The starting design is a nanobody whose CDR2 and CDR3 loops rest against the ATP synthase epsilon chain from Peptoniphilaceae.

Target sequence: MIDLRLVTPYADGFEQQVDKIIVRGIMGDMMLMKGTAPIVTPLAYDAVRIFENGQEKKAVVHGGYVSMQNDVCTIATTAFEWTDDIDRERAEAAKKRAEEELKATESKERIKEAQLALYRALARLRHGRRR

Starting nanobody: QVQLVESGGGVVQTGDSLMLSCTVSGHISRSYAMGWFRQTPRKQREFVAAIAGKKDKTIYGNSVKGRFTVSRDNAKNMVYLRMNSLKPEDTAVYFCAVQKRSFLEVDDQDDYDYWGQGTQVTVSS

Numbering is sequential along each chain and follows no antibody scheme. CDR2 sits on a target loop around Tyr10. In CDR3, Phe103 nestles among target Leu6, Phe14 and Phe80, Glu105 hydrogen-bonds to target His62 and Thr78, and several aspartates pair with arginines on the target's helices.

Every binding verdict is a prediction from a modeled interface, so structures and outcomes alike are computed, not measured. Each candidate is made from, and compared with, the best design so far, called the incumbent.

## Candidate 1

Q: What happens when binder Asp111 goes to Leu and Tyr112 to Lys?

A: The calculation strongly disfavors the pair. In the incumbent, Asp111 forms a salt bridge with target Arg124, and Tyr112 grazes target Arg90. The candidate cannot be placed reliably on the target, so there are no new contacts to interpret.

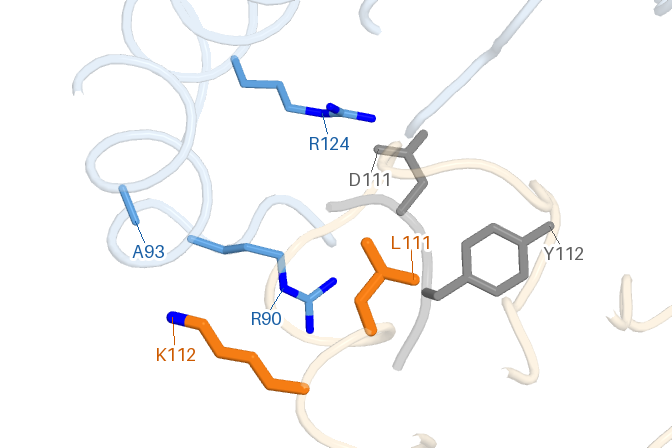
Asp111 to Leu and Tyr112 to Lys are laid onto the incumbent's pose, with old side chains gray, new ones orange, and target Arg90, Ala93 and Arg124 blue. Each close-up shows one of several predicted models, with close polar atoms joined by dashes; the text follows the consensus of the predictions, so the two can differ.

## Candidate 2

Q: How does the binder fare with Gly53 to Gln and Leu104 to Arg?

A: It is predicted to bind more tightly, and both changes carry forward. Leu104 simply leans on target Glu81, whereas arginine adds a salt bridge, though it also nears the like charge of target Arg124. Gln53 turns a faint touch into a backbone hydrogen bond with target Tyr10 and packing against Ala11, while binder Lys54 shifts from target Asp12 to Thr8 and Tyr10. Either change could supply the gain.

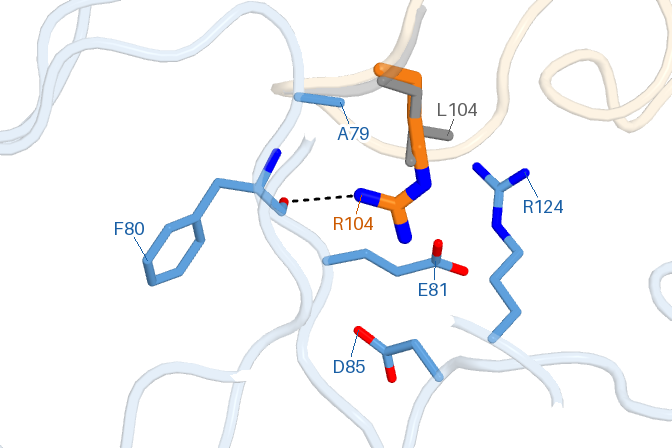
Leu104 to Arg is shown with target Phe80, Glu81 and Arg124.

## Candidate 3

Q: What comes of Gln53 to Lys and Lys54 to Tyr in CDR2?

A: The calculation finds little difference, and the incumbent stays. Lys53 gives up glutamine's grip on target Tyr10 and Ala11. Tyr54 loses the hydrogen bond to target Thr8 but keeps the backbone bond to Tyr10 and adds contact with Asp12. Binder Lys57 also regains a bond to target Pro9, so gains may offset losses.

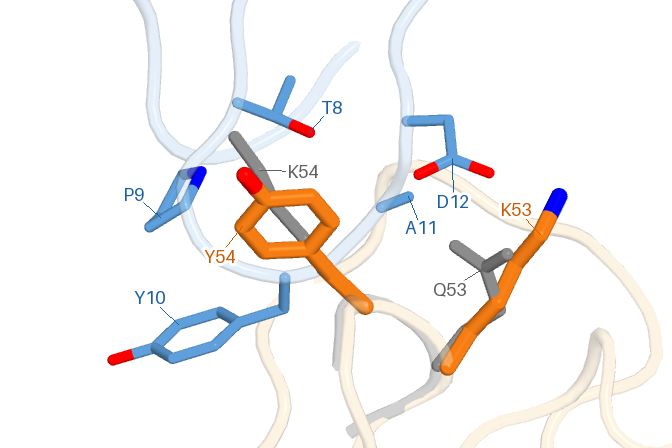
Gln53 to Lys and Lys54 to Tyr appear beside the target loop from Thr8 to Asp12.

## Candidate 4

Q: And Phe103 to Trp with Arg104 to Ile in CDR3?

A: This candidate underperforms in silico. Tryptophan occupies much the same hydrophobic patch and keeps the backbone hydrogen bond with target Phe80. Isoleucine rests on target Ala79 and cannot form arginine's salt bridge to Glu81. That loss may matter, although binder Arg101 picks up the pairing and the larger ring could also contribute.

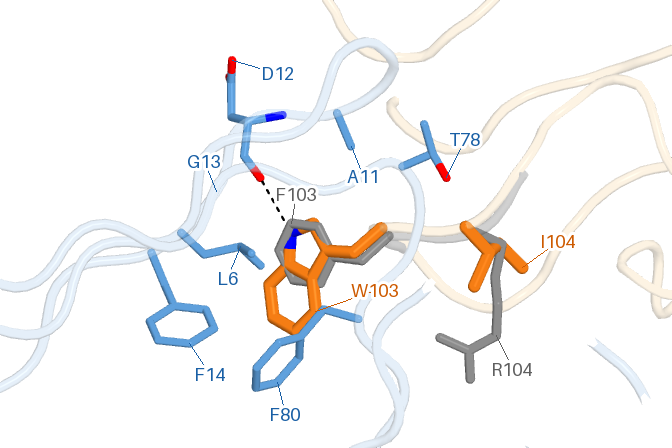
Phe103 to Trp and Arg104 to Ile are shown with target Leu6, Phe14 and Phe80.

## Candidate 5

Q: What do Arg104 to Asn and Gln109 to Asp do for the binder?

A: Predicted binding becomes much weaker. Short, neutral asparagine only brushes target Glu81, and position 109 loses its slight contact with target Arg97. Binder Gln44, a framework residue that holds Arg97 in the incumbent, lets go as well. Both regions may share the cost.

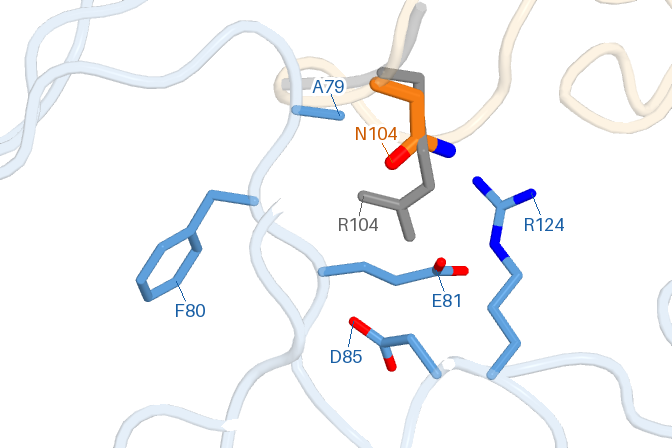
Arg104 to Asn appears with target Ala79, Phe80 and Glu81.

## Candidate 6

Q: Suppose binder Arg104 goes to Gly and Glu105 to Phe?

A: The result falls far behind in silico. Glycine has no side chain to offer target Glu81. Phenylalanine still lies against target His62 and Thr78 and reaches Arg120, but cannot make glutamate's hydrogen bonds. Packing seems a poor substitute for the polar links lost here.

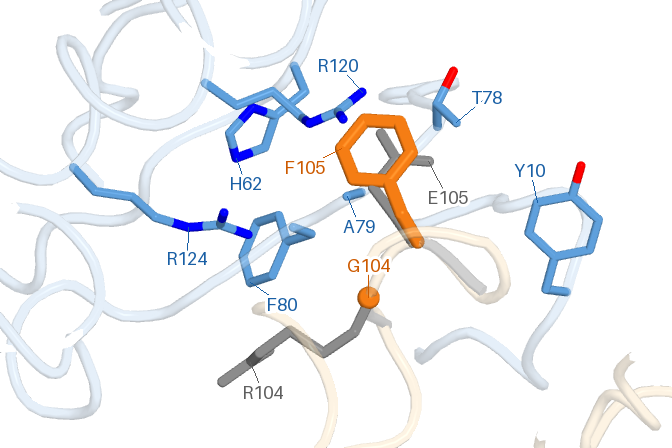
Arg104 to Gly and Glu105 to Phe are drawn with target His62, Thr78 and Arg120.

## Candidate 7

Q: How about Arg104 to Lys and Glu105 to Tyr at the same positions?

A: The calculation disfavors them. Lysine preserves the salt bridge to target Glu81 but sits near the positive charge of target Arg90. Tyrosine keeps a hydrogen bond to target His62 while dropping the one to Thr78. Repulsion, the missing bond or both could be responsible.

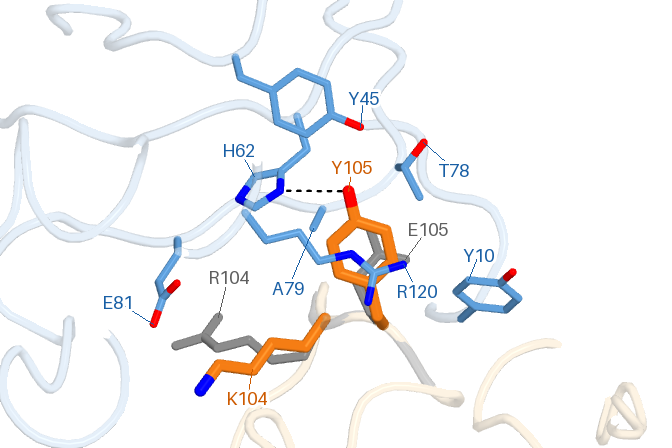
Arg104 to Lys and Glu105 to Tyr are shown with target His62, Thr78 and Glu81.

## Candidate 8

Q: Where do Ser102 to Ala and Arg104 to Thr leave the binder?

A: It is predicted to bind far more weakly. Position 102 hardly meets the target with either side chain, while threonine falls short of target Glu81. Binder Arg101 switches its salt bridge from target Asp85 to Glu81 and approaches target Arg90. The disrupted charge pairing is a plausible cause.

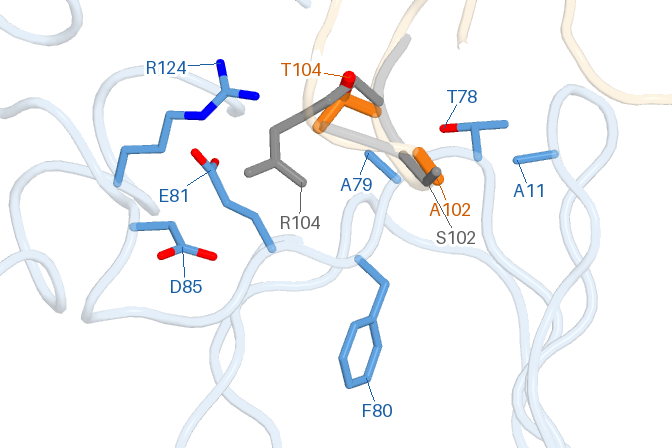
Ser102 to Ala and Arg104 to Thr appear with target Ala11, Glu81 and Asp85.

## Candidate 9

Q: What follows from Ile59 to Thr in CDR2 and Asp111 to Gly in CDR3?

A: The pair is heavily disfavored by the calculation. Threonine loses most of isoleucine's hydrophobic contact with target Tyr10. Glycine removes the salt bridge to target Arg124 and may loosen CDR3, and binder Gln44 parts from target Arg97. These effects cannot be separated here.

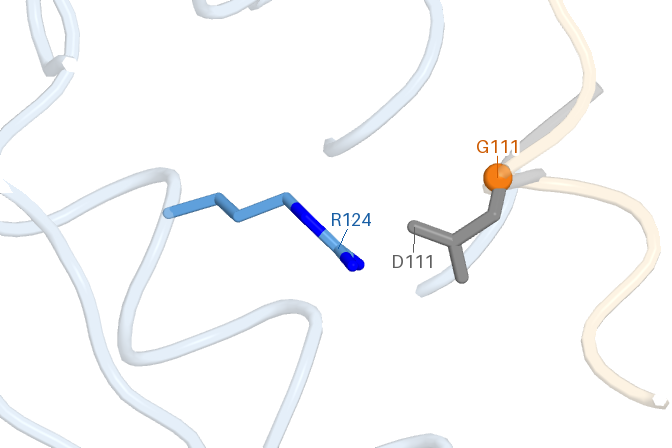
Asp111 to Gly is shown with target Arg124.

## Candidate 10

Q: What if binder Arg104 goes to Asn alongside Tyr112 to Gly?

A: The candidate underperforms by a wide margin in silico. The changes remove the charge that pairs with target Glu81 and a ring that skims target Arg90. That ring might help support CDR3, but the model finds no dependable placement, so this remains a guess.

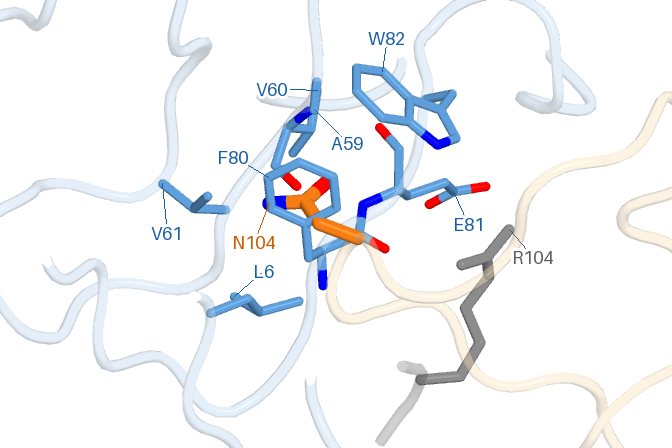
Arg104 to Asn is laid onto the incumbent's pose, with target Phe80, Glu81 and Trp82.

## Candidate 11

Q: How does the binder respond to Lys54 to His and Asp110 to His?

A: Weaker binding is predicted. His54 trades a hydrogen bond to the backbone of target Thr8 for one to Asp12. His110 keeps its backbone bond to target Arg90 but replaces the Arg97 salt bridge with packing along the helix. Binder Arg101 also loses its bridge to target Asp85, so diminished charge pairing may explain the result.

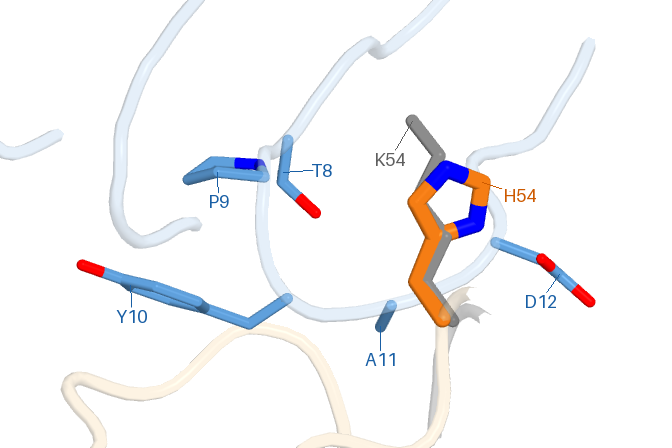
Lys54 to His appears beside target Thr8, Tyr10 and Asp12.

## Candidate 12

Q: What is the effect of Ala52 to Lys and Asp113 to Tyr in the binder?

A: The calculation disfavors it sharply. In the incumbent, small Ala52 fits against target Tyr10, and Asp113 pairs with target Arg90. Lysine might crowd the first site, and tyrosine lacks the charge for the second, but the candidate's position is too uncertain to check either idea.

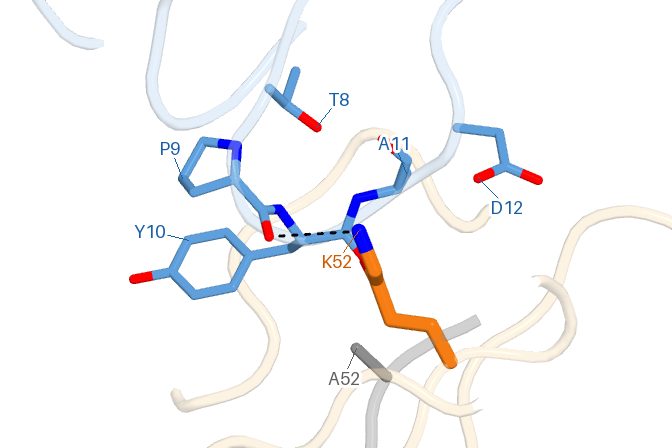
Ala52 to Lys is drawn with target Pro9, Tyr10 and Ala11.

## Candidate 13

Q: And Arg104 to Ser with Asp108 to Asn in CDR3?

A: These underperform in silico. Both replace a charged side chain with a neutral one: Ser104 loses the salt bridge to target Glu81, and Asn108 the one to target Arg120. Polarity without charge appears insufficient for at least one of these positions.

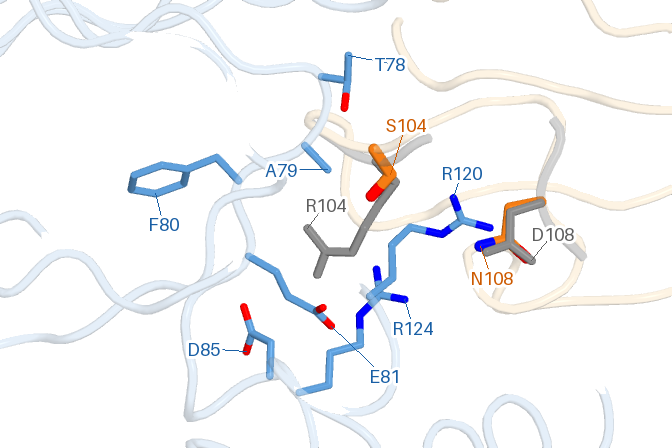
Arg104 to Ser and Asp108 to Asn are shown with target Glu81, Arg120 and Arg124.

## Candidate 14

Q: What results when binder Arg101 goes to Tyr and Tyr112 to Val?

A: The design is expected to bind much more weakly. Tyr101 abandons the salt bridge to target Asp85 and merely grazes Gly13. Valine touches target Arg90 as lightly as tyrosine does. The lost bridge is the most visible explanation, though every candidate replacing Tyr112 does poorly, which may point to a structural role.

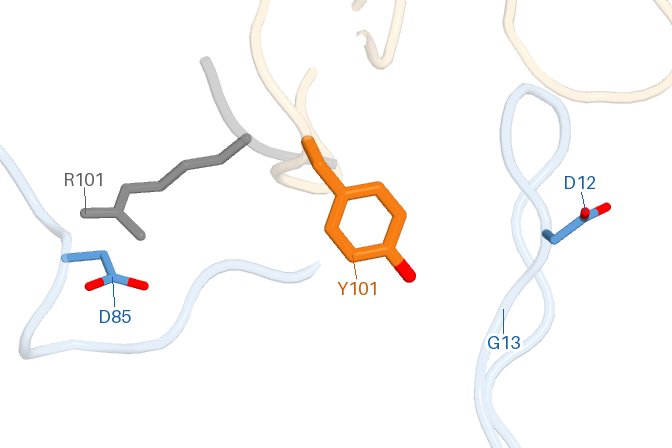
Arg101 to Tyr appears with target Asp12, Gly13 and Asp85.

## Candidate 15

Q: How do Glu105 to Asp and Gln109 to Leu play out in CDR3?

A: They are disfavored by the calculation. Aspartate keeps the hydrogen bonds to target His62 and Thr78 and gains a salt bridge to Arg120, but loses glutamate's packing against His62, Thr78 and Ala79. Position 109 stays marginal to target Arg97. Glutamate's extra length may therefore matter.

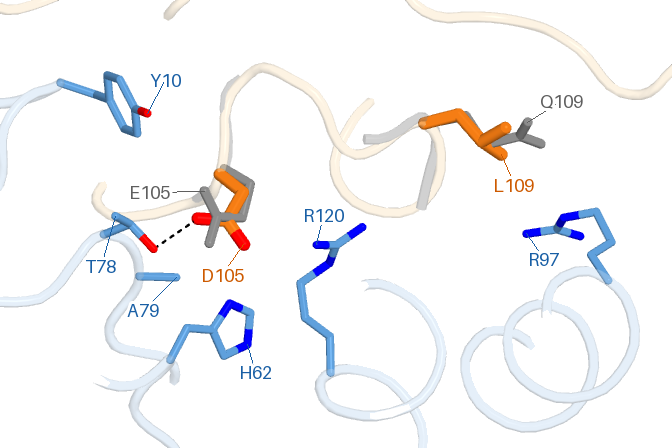
Glu105 to Asp and Gln109 to Leu are drawn with target His62, Thr78, Arg97 and Arg120.

## Candidate 16

Q: What about Tyr32 to Arg in CDR1 and Asp111 to Ser in CDR3?

A: This candidate outperforms in silico and becomes the incumbent. Position 32 has no lasting target contact before or after. Ser111 gives up the salt bridge to target Arg124 but removes a negative charge near target Glu81, and binder Asp108 takes over the Arg124 pairing. Relief of repulsion may help, though an indirect effect of Arg32 is possible. Asp111 is evidently dispensable here, so the earlier losses with leucine and glycine may reflect those particular residues or their companion changes.

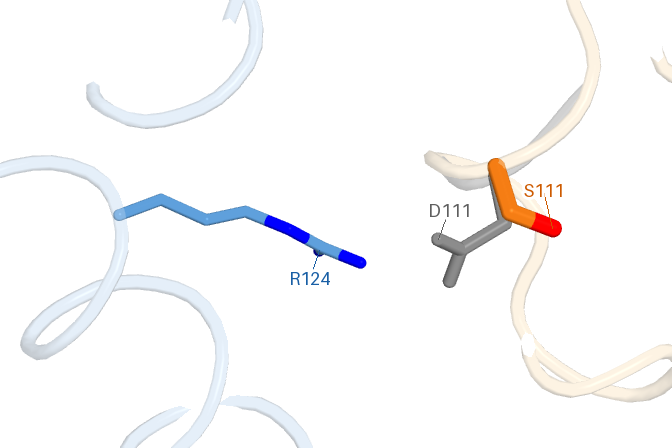
Asp111 to Ser is shown with target Arg124.

## Candidate 17

Q: What happens with Ser102 to Arg and Val106 to Pro in CDR3?

A: Tighter binding is predicted, and both changes join the incumbent. Arg102, like serine, only skims the target, now at Asp12 and Phe80. Proline rests on target Tyr10 as valine does. In CDR2, Gln53 gains hydrogen bonds to target Asp12, and Lys57 settles against Tyr10. Proline may stiffen CDR3 and arginine may suit the nearby acid, but their own contacts do little to explain the gain.

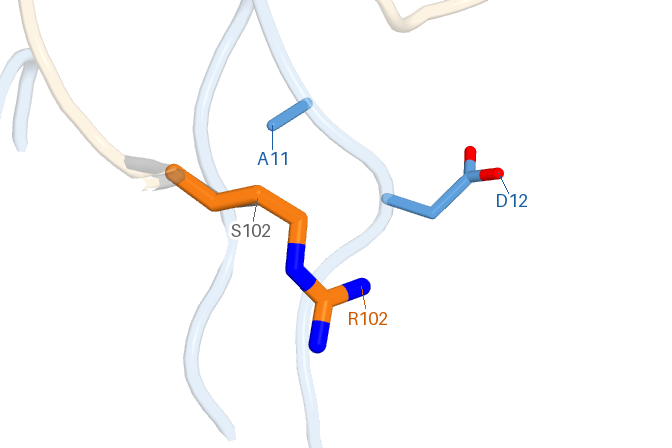
Ser102 to Arg appears beside target Ala11 and Asp12.

## Candidate 18

Q: How does the binder do with Lys54 to Gln and Phe103 to Val?

A: It underperforms the incumbent in silico. Gln54 keeps the backbone bond to target Tyr10 but loses the hydrogen bond to Thr8. Valine retains the backbone bond to target Phe80 and meets Thr8 and Ala79, yet no longer reaches Ala11, Gly13 or Phe14. It probably fills the patch less well, though either change could contribute.

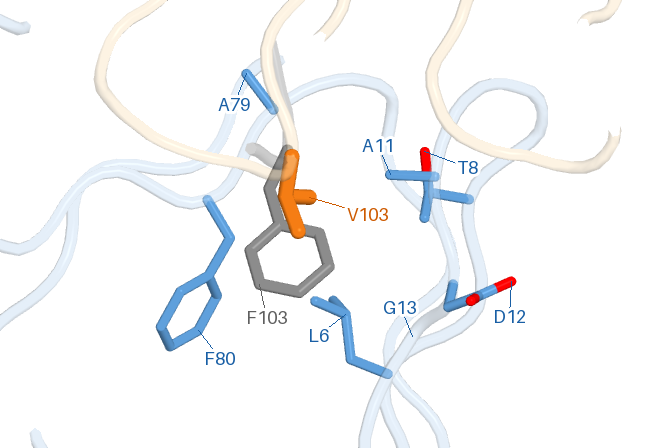
Phe103 to Val is drawn with target Leu6, Ala11, Gly13 and Phe80.

## The best design and what the target wants

Candidate 17 is the best overall, and the calculation strongly favors it over the start. It carries Tyr32 to Arg, Gly53 to Gln, Ser102 to Arg, Leu104 to Arg, Val106 to Pro and Asp111 to Ser, and its interface is modeled with confidence.

Final nanobody: QVQLVESGGGVVQTGDSLMLSCTVSGHISRSRAMGWFRQTPRKQREFVAAIAQKKDKTIYGNSVKGRFTVSRDNAKNMVYLRMNSLKPEDTAVYFCAVQKRRFREPDDQDSYDYWGQGTQVTVSS

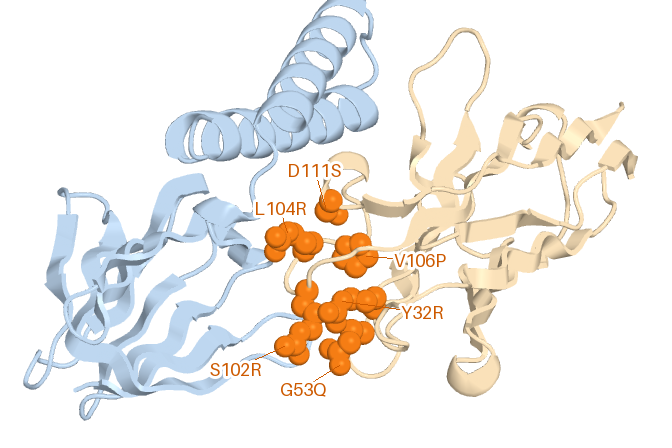
The final complex shows the target in pale blue and the binder in pale orange, with side chains that differ from the start as orange spheres.

Because the changes come in pairs, preferences at single positions are inferences. At the center, the predictions favor binder Phe103 filling the patch around target Leu6, Phe14 and Phe80, a long positive side chain at 104 for target Glu81, and glutamate at 105 to both bond with and lie against target His62 and Thr78.

Around target Tyr10, they favor close packing from binder Ala52, Lys57, Ile59 and Pro106, with Gln53 and Lys54 hydrogen-bonding along the target loop. Elsewhere they favor complementary charges: binder Arg101 for target Asp85, Asp108 for target Arg120 and Arg124, Asp110 for target Arg97, and Asp113 for target Arg90. Framework Gln44 and Asn62 add hydrogen bonds to target Arg97 and Glu109, respectively, while position 111 can be a neutral serine.

The predictions disfavor candidates that neutralize binder Arg104 or those other retained charges, shorten Glu105 or make it aromatic, resize Phe103, enlarge Ala52 or shrink Ile59. They also favor keeping Tyr112, despite its slight contact with the target.